Engineer: The target is the ATP synthase F1 complex delta/epsilon subunit N-terminal domain-containing protein from the Parcubacteria group.

Target sequence: MKLTIAKIDKILFSGEAESVTVPGRAGEMTILAHHMPLITTLKEGTITVKQKEGEPVEYPLSSGFLEVGKNETVILV

Starting minibinder: NLYHLHQARIALGNAVFIKTDILNYRSNLKKAKKSGDKKGAAKFKKLIKENNKEVKVAVKKTLKAIKIAKKPHPDSPELFKAMLRIVKRIQTQ

Folding the sequences together gives this model.
């Protein structure tokens, strides 16, 4: 899936991801390709991006928002 | 410029929070109707109406703040595209 993680003044991640794990309002959740449409707030924690190859990449998060579309997922931190 | 971007982010966060509540109330309304809980159904209908008005105000505030933060950073206008994508989700979902 196409994943964008953006701060207010820069892009932290932009590319293909196998999954992204986020601290959702109701608890930790993992977003895969073709996930149903979703919008939610994110609480304090860590965003974990799993790519097809290489080690997972982590991004610290104090607050943010998640929007899941058909082929694209956006996280604003 | 960063001040207005920050104001847009704050306003958007408020709109997302209100929308998340509306979606939860809709789920609870369905449960109340299914179980015959007329008191609960009336409660959630009222909450949905009130919060729908609030989210419209929050969206208007967000769009105004985005317009004021009119200068894209050298990195990309992708931040504004992401914000507008989220606003569209709030309005259509």
């Amino acid at each position: 899936m196409k994943l964008t993680i953006a701060k207010i003044d820069k892009i932290l991640f932009s590319g293909e991801a196998e999954s992204v794990t986020v601290p959702g309002r109701a608890g930790e959740m993992t977003i895969l390709a073709h996930h149903m449409p979703l919008i939610t707030t994110l609480k304090e924690g860590t965003i974990t991006v799993k790519q097809k190859e290489g080690e997972p990449v982590e991004y610290p998060l104090s607050s943010g928002f998640l929007e899941v579309g058909k082929n694209e997922t956006v996280i604003l931190v | 410029n960063l001040y207005h971007l920050h104001q847009a982010r704050i306003a958007l966060g408020n709109a997302v929070f209100i929308k998340t509540d509306i979606l939860n109330y809709r789920s609870n309304l369905k449960k109340a109707k299914k179980s015959g809980d007329k008191k609960g159904a009336a409660k959630f209908k009222k909450l949905i109406k009130e919060n729908n008005k609030e989210v419209k105000v929050a969206v208007k505030k967000t769009l105004k703040a985005i317009k004021i933060a009119k200068k894209p950073h050298p990195d990309s206008p992708e931040l504004f595209k992401a914000m507008l994508r989220i606003v569209k989700r709030i309005q259509t979902q």

Analyst: All structures and effects on binding here come from computational predictions of the complex, not from measurements.

Engineer: What does valine in place of the binder's Ile86 do in the first round?

Analyst: The predicted effect is positive, and this becomes the parent sequence, the one further mutations build on. Ile86, in helix 3, rests against the target's Glu67, while valine also contacts target Phe65. The smaller side chain may fit more snugly, although helix 1 gives up some packing on target Arg25, Thr41 and Phe65.

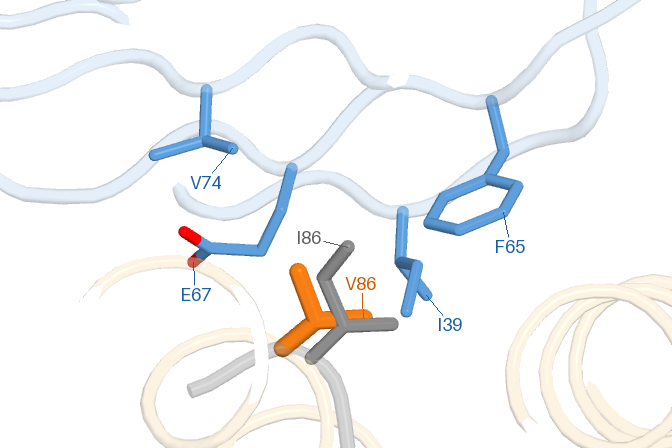
Valine in place of Ile86, with the old side chain gray, the new one orange, and target Ile39, Phe65, Glu67 and Val74 blue. Each close-up shows one of several predicted models, with close polar atoms joined by dashes; the text counts only contacts that most of the models share.

Engineer: What about phenylalanine in place of Gly13 with methionine in place of Thr20, both in the binder's helix 1?

Analyst: The pair is strongly disfavored by the calculation. In the parent sequence, Gly13 grazes target Phe65 and Thr20 lies against target Arg25. The mutant has no reliably modelled binding arrangement. Crowding at position 13 is plausible, but this round cannot separate the two mutations.

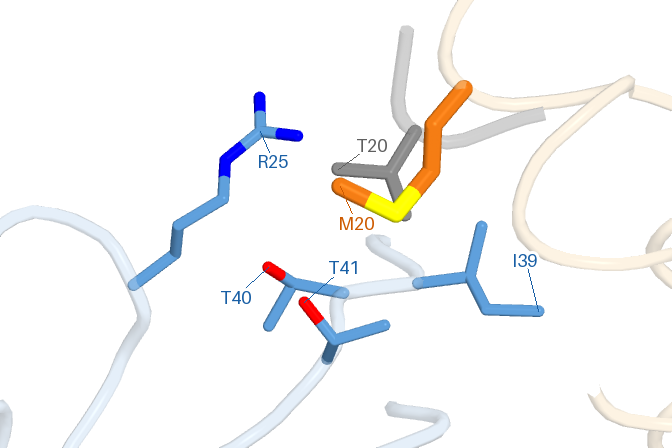
Methionine in place of Thr20, with target Arg25, Ile39, Thr40 and Thr41.

Engineer: And isoleucine in place of Leu23?

Analyst: It scores about level with the parent sequence, so leucine stays. Either side chain only brushes target Ile39 from helix 1, which probably leaves little for a change in branching to affect.

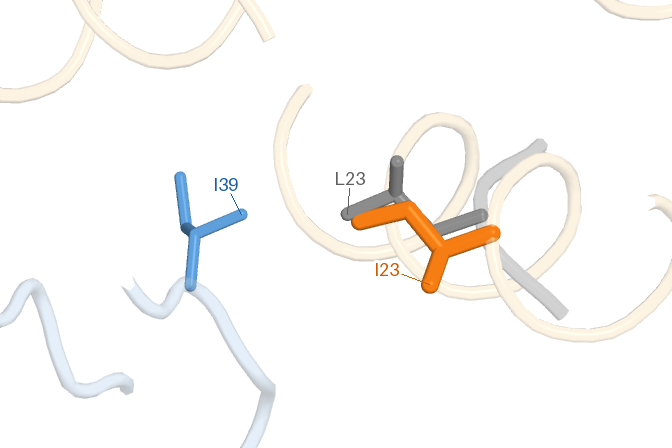
Isoleucine in place of Leu23, with target Ile39.

Engineer: How does glutamine in place of Leu5 fare?

Analyst: It is predicted to weaken binding greatly. Both residues pack against target Ile8 from helix 1, but a polar amide is presumably a poorer partner for that hydrocarbon side chain. The binder's Ala82 also loses its contact with target Val74.

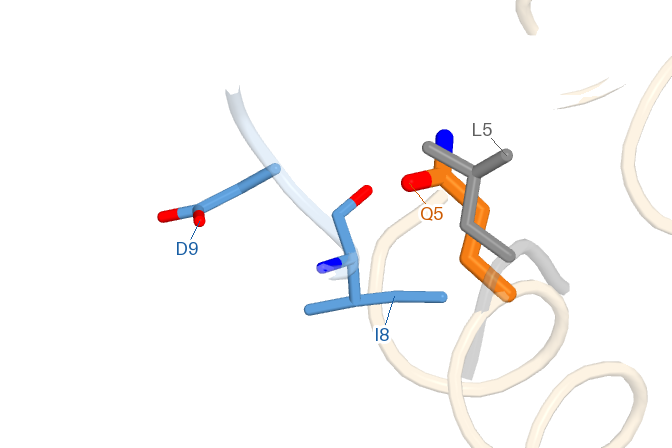
Glutamine in place of Leu5, with target Ile8 and Asp9.

Engineer: What happens with glutamate in place of Gln93, at the binder's C-terminus?

Analyst: It underperforms in silico and is dropped. Gln93 lightly touches target Pro37, Leu38 and Ile39, and glutamate skims only the proline and isoleucine. A charge may be unwelcome beside this nonpolar patch. Binder Phe17 regains its packing on target Arg25, evidently without compensating.

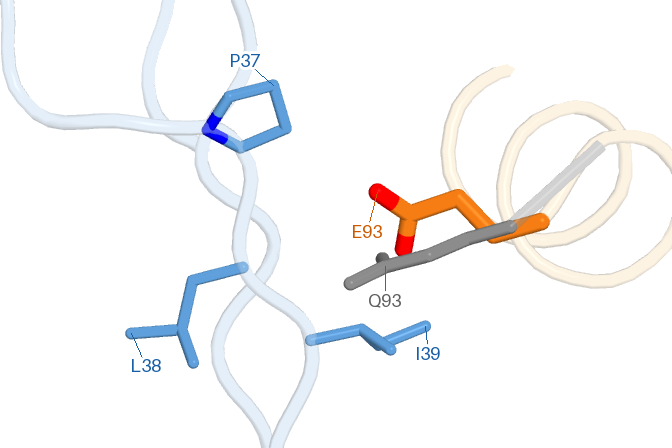
Glutamate in place of Gln93, with target Pro37, Leu38 and Ile39.

Engineer: What does lysine in place of Thr20 give?

Analyst: The predicted effect is strongly negative. Threonine sits against target Arg25, whereas with lysine the binder cannot be placed with confidence. Repulsion between the two positive side chains is a reasonable guess, though there are no dependable new contacts to check it against.

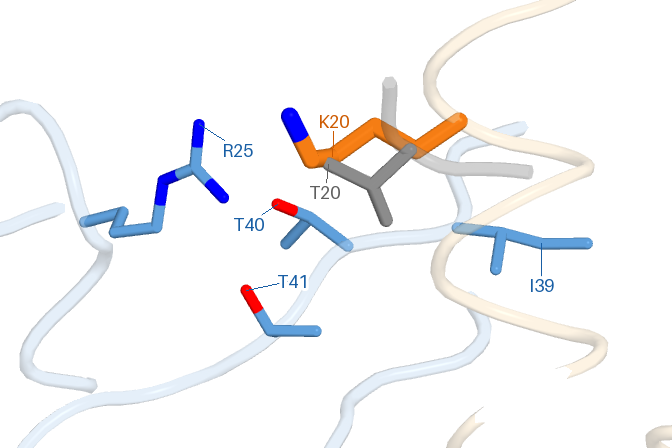
Lysine in place of Thr20, with target Arg25, Ile39, Thr40 and Thr41.

Engineer: And lysine in place of Ser76?

Analyst: That scores far above the parent sequence and is carried forward. Ser76, in a binder loop, has no consistent contact with the target, while lysine hydrogen bonds to the backbone of target Asp9. Its longer reach probably bridges the gap. Binder Val16 also picks up packing on target Thr40 and Thr41, so the benefit may extend beyond the loop.

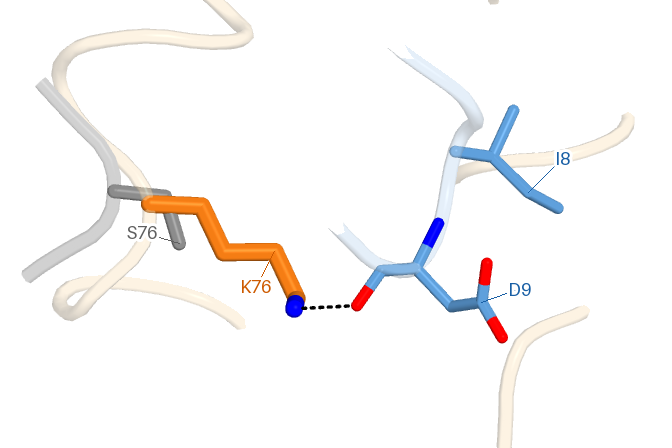
Lysine in place of Ser76, with target Ile8 and Asp9.

Engineer: How about leucine in place of Ala82 together with leucine in place of Gln93?

Analyst: The pair is favored by the calculation, and both join the parent sequence. In helix 3, Leu82 meets target Val74 as alanine does. Leu93 turns glutamine's glancing contact into packing against target Pro37, Leu38 and Ile39, a seemingly good nonpolar match. Elsewhere, binder Phe17 gains a backbone hydrogen bond to target Arg25, and binder Lys19 and Arg85 reach target Ile39 and Val74, respectively. Neither leucine can be credited alone.

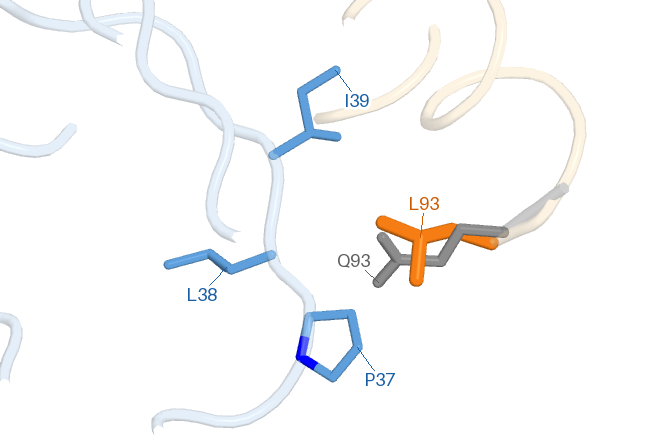
Leucine in place of Gln93, with target Pro37, Leu38 and Ile39.

Engineer: What comes of isoleucine in place of Leu79?

Analyst: The predicted effect is neutral, and leucine remains. Both isomers contact target Ile8 from helix 3. Binder Leu82 adds a contact with target Thr4, to no clear advantage.

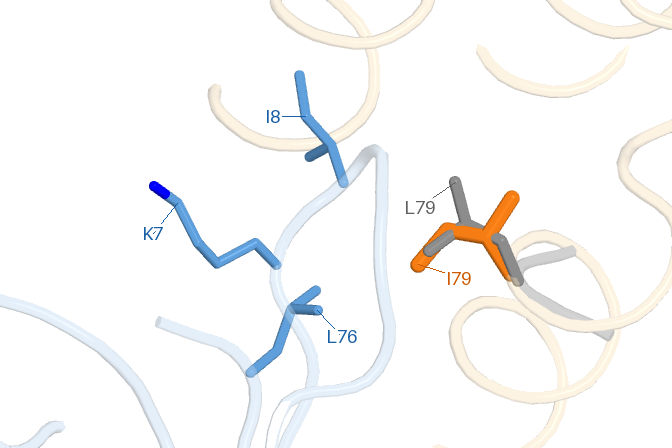
Isoleucine in place of Leu79, with target Lys7, Ile8 and Leu76.

Engineer: This round has leucine in place of His6 and glutamate in place of Thr20. How does it compare?

Analyst: It performs about the same in silico, so neither is kept. Leu6, in helix 1, lies against target Ile8 just as histidine does. Glu20 preserves threonine's packing on target Arg25 and Thr40 and its hydrogen bond to the backbone of target Thr41. It adds a salt bridge to that arginine and hydrogen bonds to both threonines, while binder Lys19 loses target Ile39. The cost of stripping water from glutamate may offset the new bonds, or the two mutations may cancel.

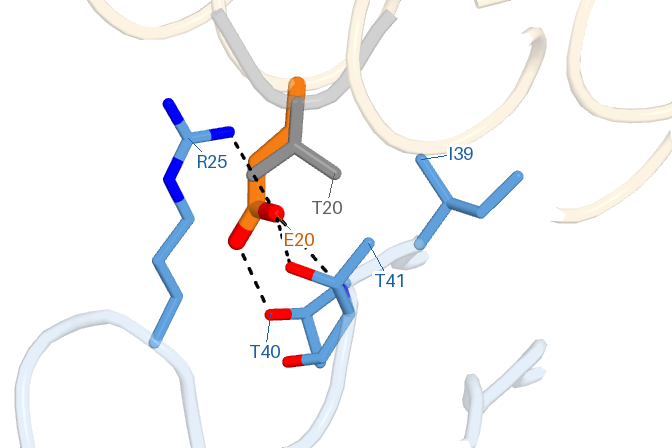
Glutamate in place of Thr20, with target Arg25, Ile39, Thr40 and Thr41.

Engineer: What about phenylalanine in place of Leu12?

Analyst: It scores far below the parent sequence. Leu12, in helix 1, contacts target Phe65, and the ring extends to target Leu76 as well. Binder Lys76 and Leu82 gain contacts too, but binder Val16 loses target Thr40 and Thr41, and the backbone hydrogen bond from binder Phe17 to target Arg25 disappears. The extra bulk may lever that part of the helix away.

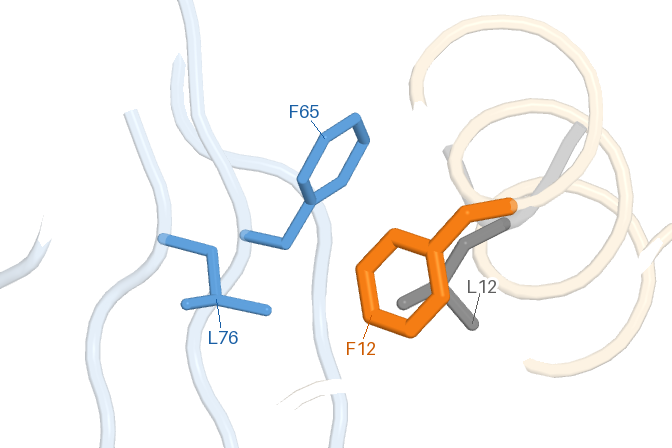
Phenylalanine in place of Leu12, with target Phe65 and Leu76.

Engineer: And isoleucine in place of Gly13?

Analyst: It is predicted to weaken binding. Glycine just skirts target Thr41 and Phe65, whereas isoleucine packs against the latter. Meanwhile, binder Arg85 loses packing on target Glu67, and binder Arg89 on target Pro37. A bulky side chain here may shift how the whole binder sits, which would also fit the earlier round containing Phe13.

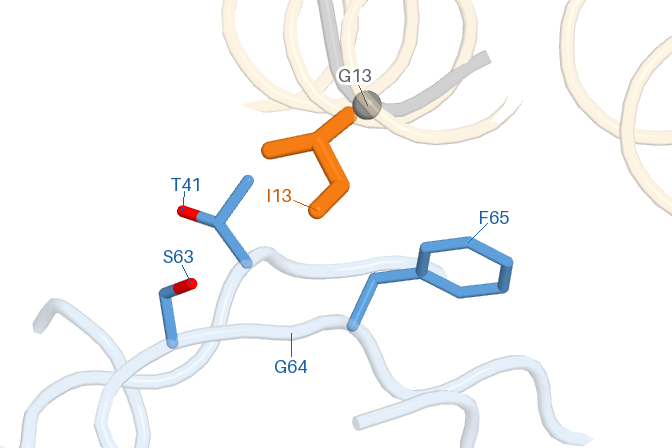
Isoleucine in place of Gly13, with target Thr41, Ser63, Gly64 and Phe65.

Engineer: How do phenylalanine in place of Leu5 and tryptophan in place of Leu23 do together?

Analyst: They underperform by a wide margin in silico. Phe5 keeps the contact with target Ile8, and Trp23 trades a faint touch on target Ile39 for packing on target Leu38. Despite some gains elsewhere, binder Phe17 and Thr20 lose their hydrogen bonds to target Arg25 and Thr41, and binder Leu79 moves from target Ile8 to Asp9. Either large ring, or both, could be displacing the binder.

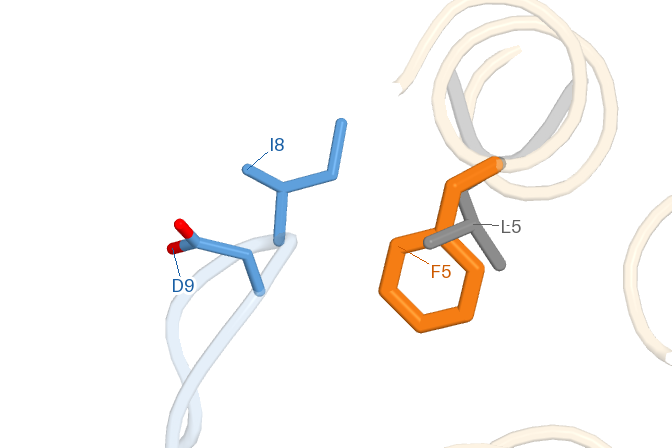
Phenylalanine in place of Leu5, with target Ile8 and Asp9.

Engineer: What does tyrosine in place of Phe17 do?

Analyst: Predicted binding is essentially unchanged, so phenylalanine stays. Both rings lie against target Arg25 and Thr41 from helix 1. The tyrosine variant lacks the backbone hydrogen bond to that arginine, apparently at little cost.

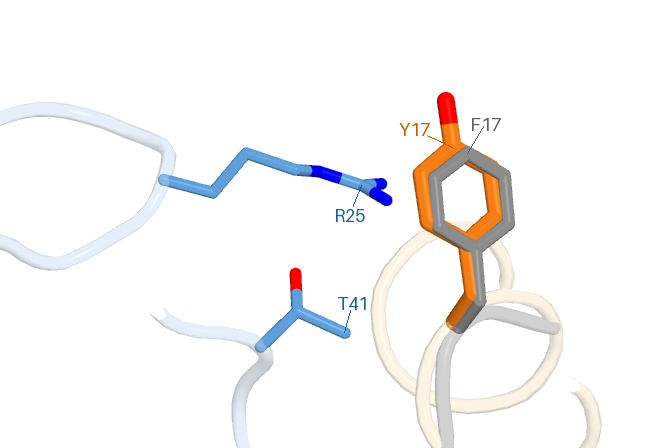
Tyrosine in place of Phe17, with target Arg25 and Thr41.

Engineer: And phenylalanine in place of Val16 with methionine in place of Ile90?

Analyst: The calculation heavily disfavors them. Phe16 retains valine's contacts with target Ile39, Thr40, Thr41 and Phe65 and adds target Leu66. In helix 3, Met90 meets target Ile39 as isoleucine does. Other contacts appear along helix 1, but binder Leu12 parts from target Phe65 and binder Phe17 from target Arg25. The ring may be too large for this central site, though methionine could contribute.

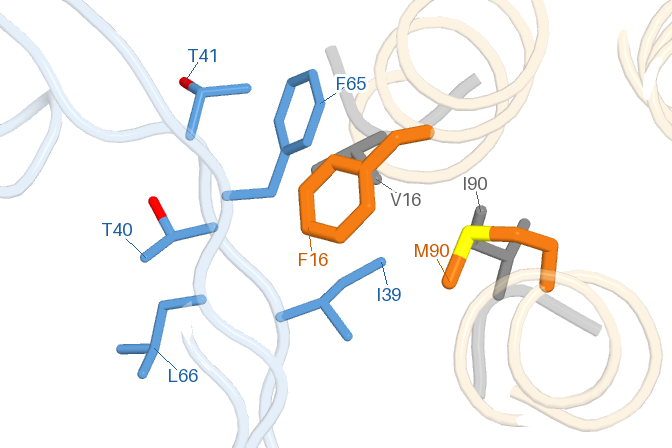
Phenylalanine in place of Val16 and methionine in place of Ile90, with target Ile39, Thr40, Thr41, Phe65 and Leu66.

Engineer: What about glutamine in place of Phe17 with tryptophan in place of Asp21?

Analyst: They score on a par with the parent sequence and are not adopted. Gln17 still contacts target Thr41 but lets go of target Arg25. Trp21, also in helix 1, gives up aspartate's salt bridge to that arginine and finds no lasting partner. Binder Lys76 hydrogen bonds to the backbone of target Asp9 and binder Leu82 reaches target Thr4, but the contacts do not clearly explain why the losses cost so little.

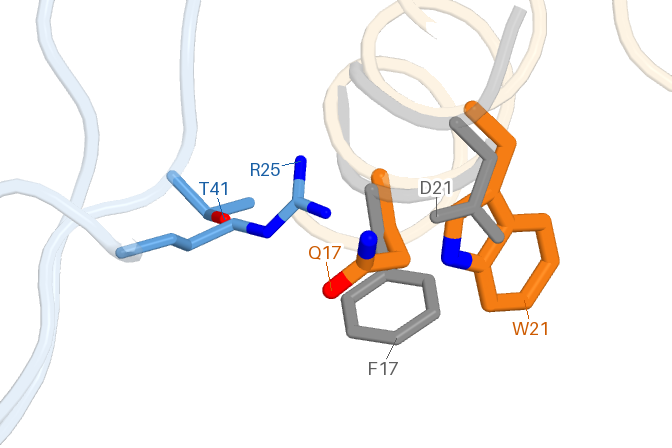
Glutamine in place of Phe17 and tryptophan in place of Asp21, with target Arg25 and Thr41.

Engineer: Which design comes out best overall?

Analyst: The one with valine in place of Ile86, lysine in place of Ser76, and leucine in place of both Ala82 and Gln93. It scores far above the starting design, and its interface is predicted with confidence.

Final sequence: NLYHLHQARIALGNAVFIKTDILNYRSNLKKAKKSGDKKGAAKFKKLIKENNKEVKVAVKKTLKAIKIAKKPHPDKPELFKLMLRVVKRIQTL

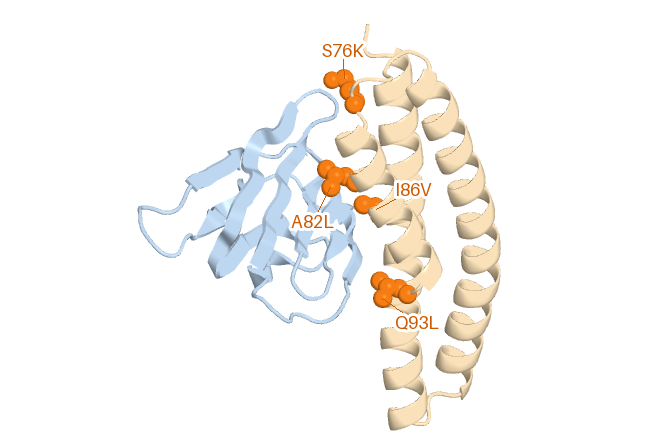
The final complex, with the target pale blue, the binder pale orange, and side chains that differ from the start as orange spheres.

Engineer: So what does this target want from a binder?

Analyst: The predictions favor moderately sized nonpolar side chains against its strands. Binder Leu5 and Leu79 cover target Ile8, binder Leu12, Val16 and Val86 surround target Phe65, and binder Val16 and Ile90 meet target Ile39. Leucines at binder positions 82 and 93 are favored as a pair.

Polar contacts border this core. Binder Arg9 hydrogen bonds to the backbone of target Ser63 and Val77, binder Arg85 pairs with target Glu67 and Glu72, and binder Arg89 also pairs with target Glu67, though no round tests these arginines. Lysine is strongly favored at binder position 76, even though its hydrogen bond comes and goes and is absent from the final model. Threonine suits binder position 20, where glutamate is tolerated alongside Leu6, and binder positions 17, 23 and 79 accept conservative swaps.

The predictions argue against glutamine at binder position 5, lysine at 20, glutamate at 93, and added bulk at 12, 13 and possibly 16. They favor a close fit along helix 1, where a larger side chain can gain contacts of its own while costing its neighbors theirs.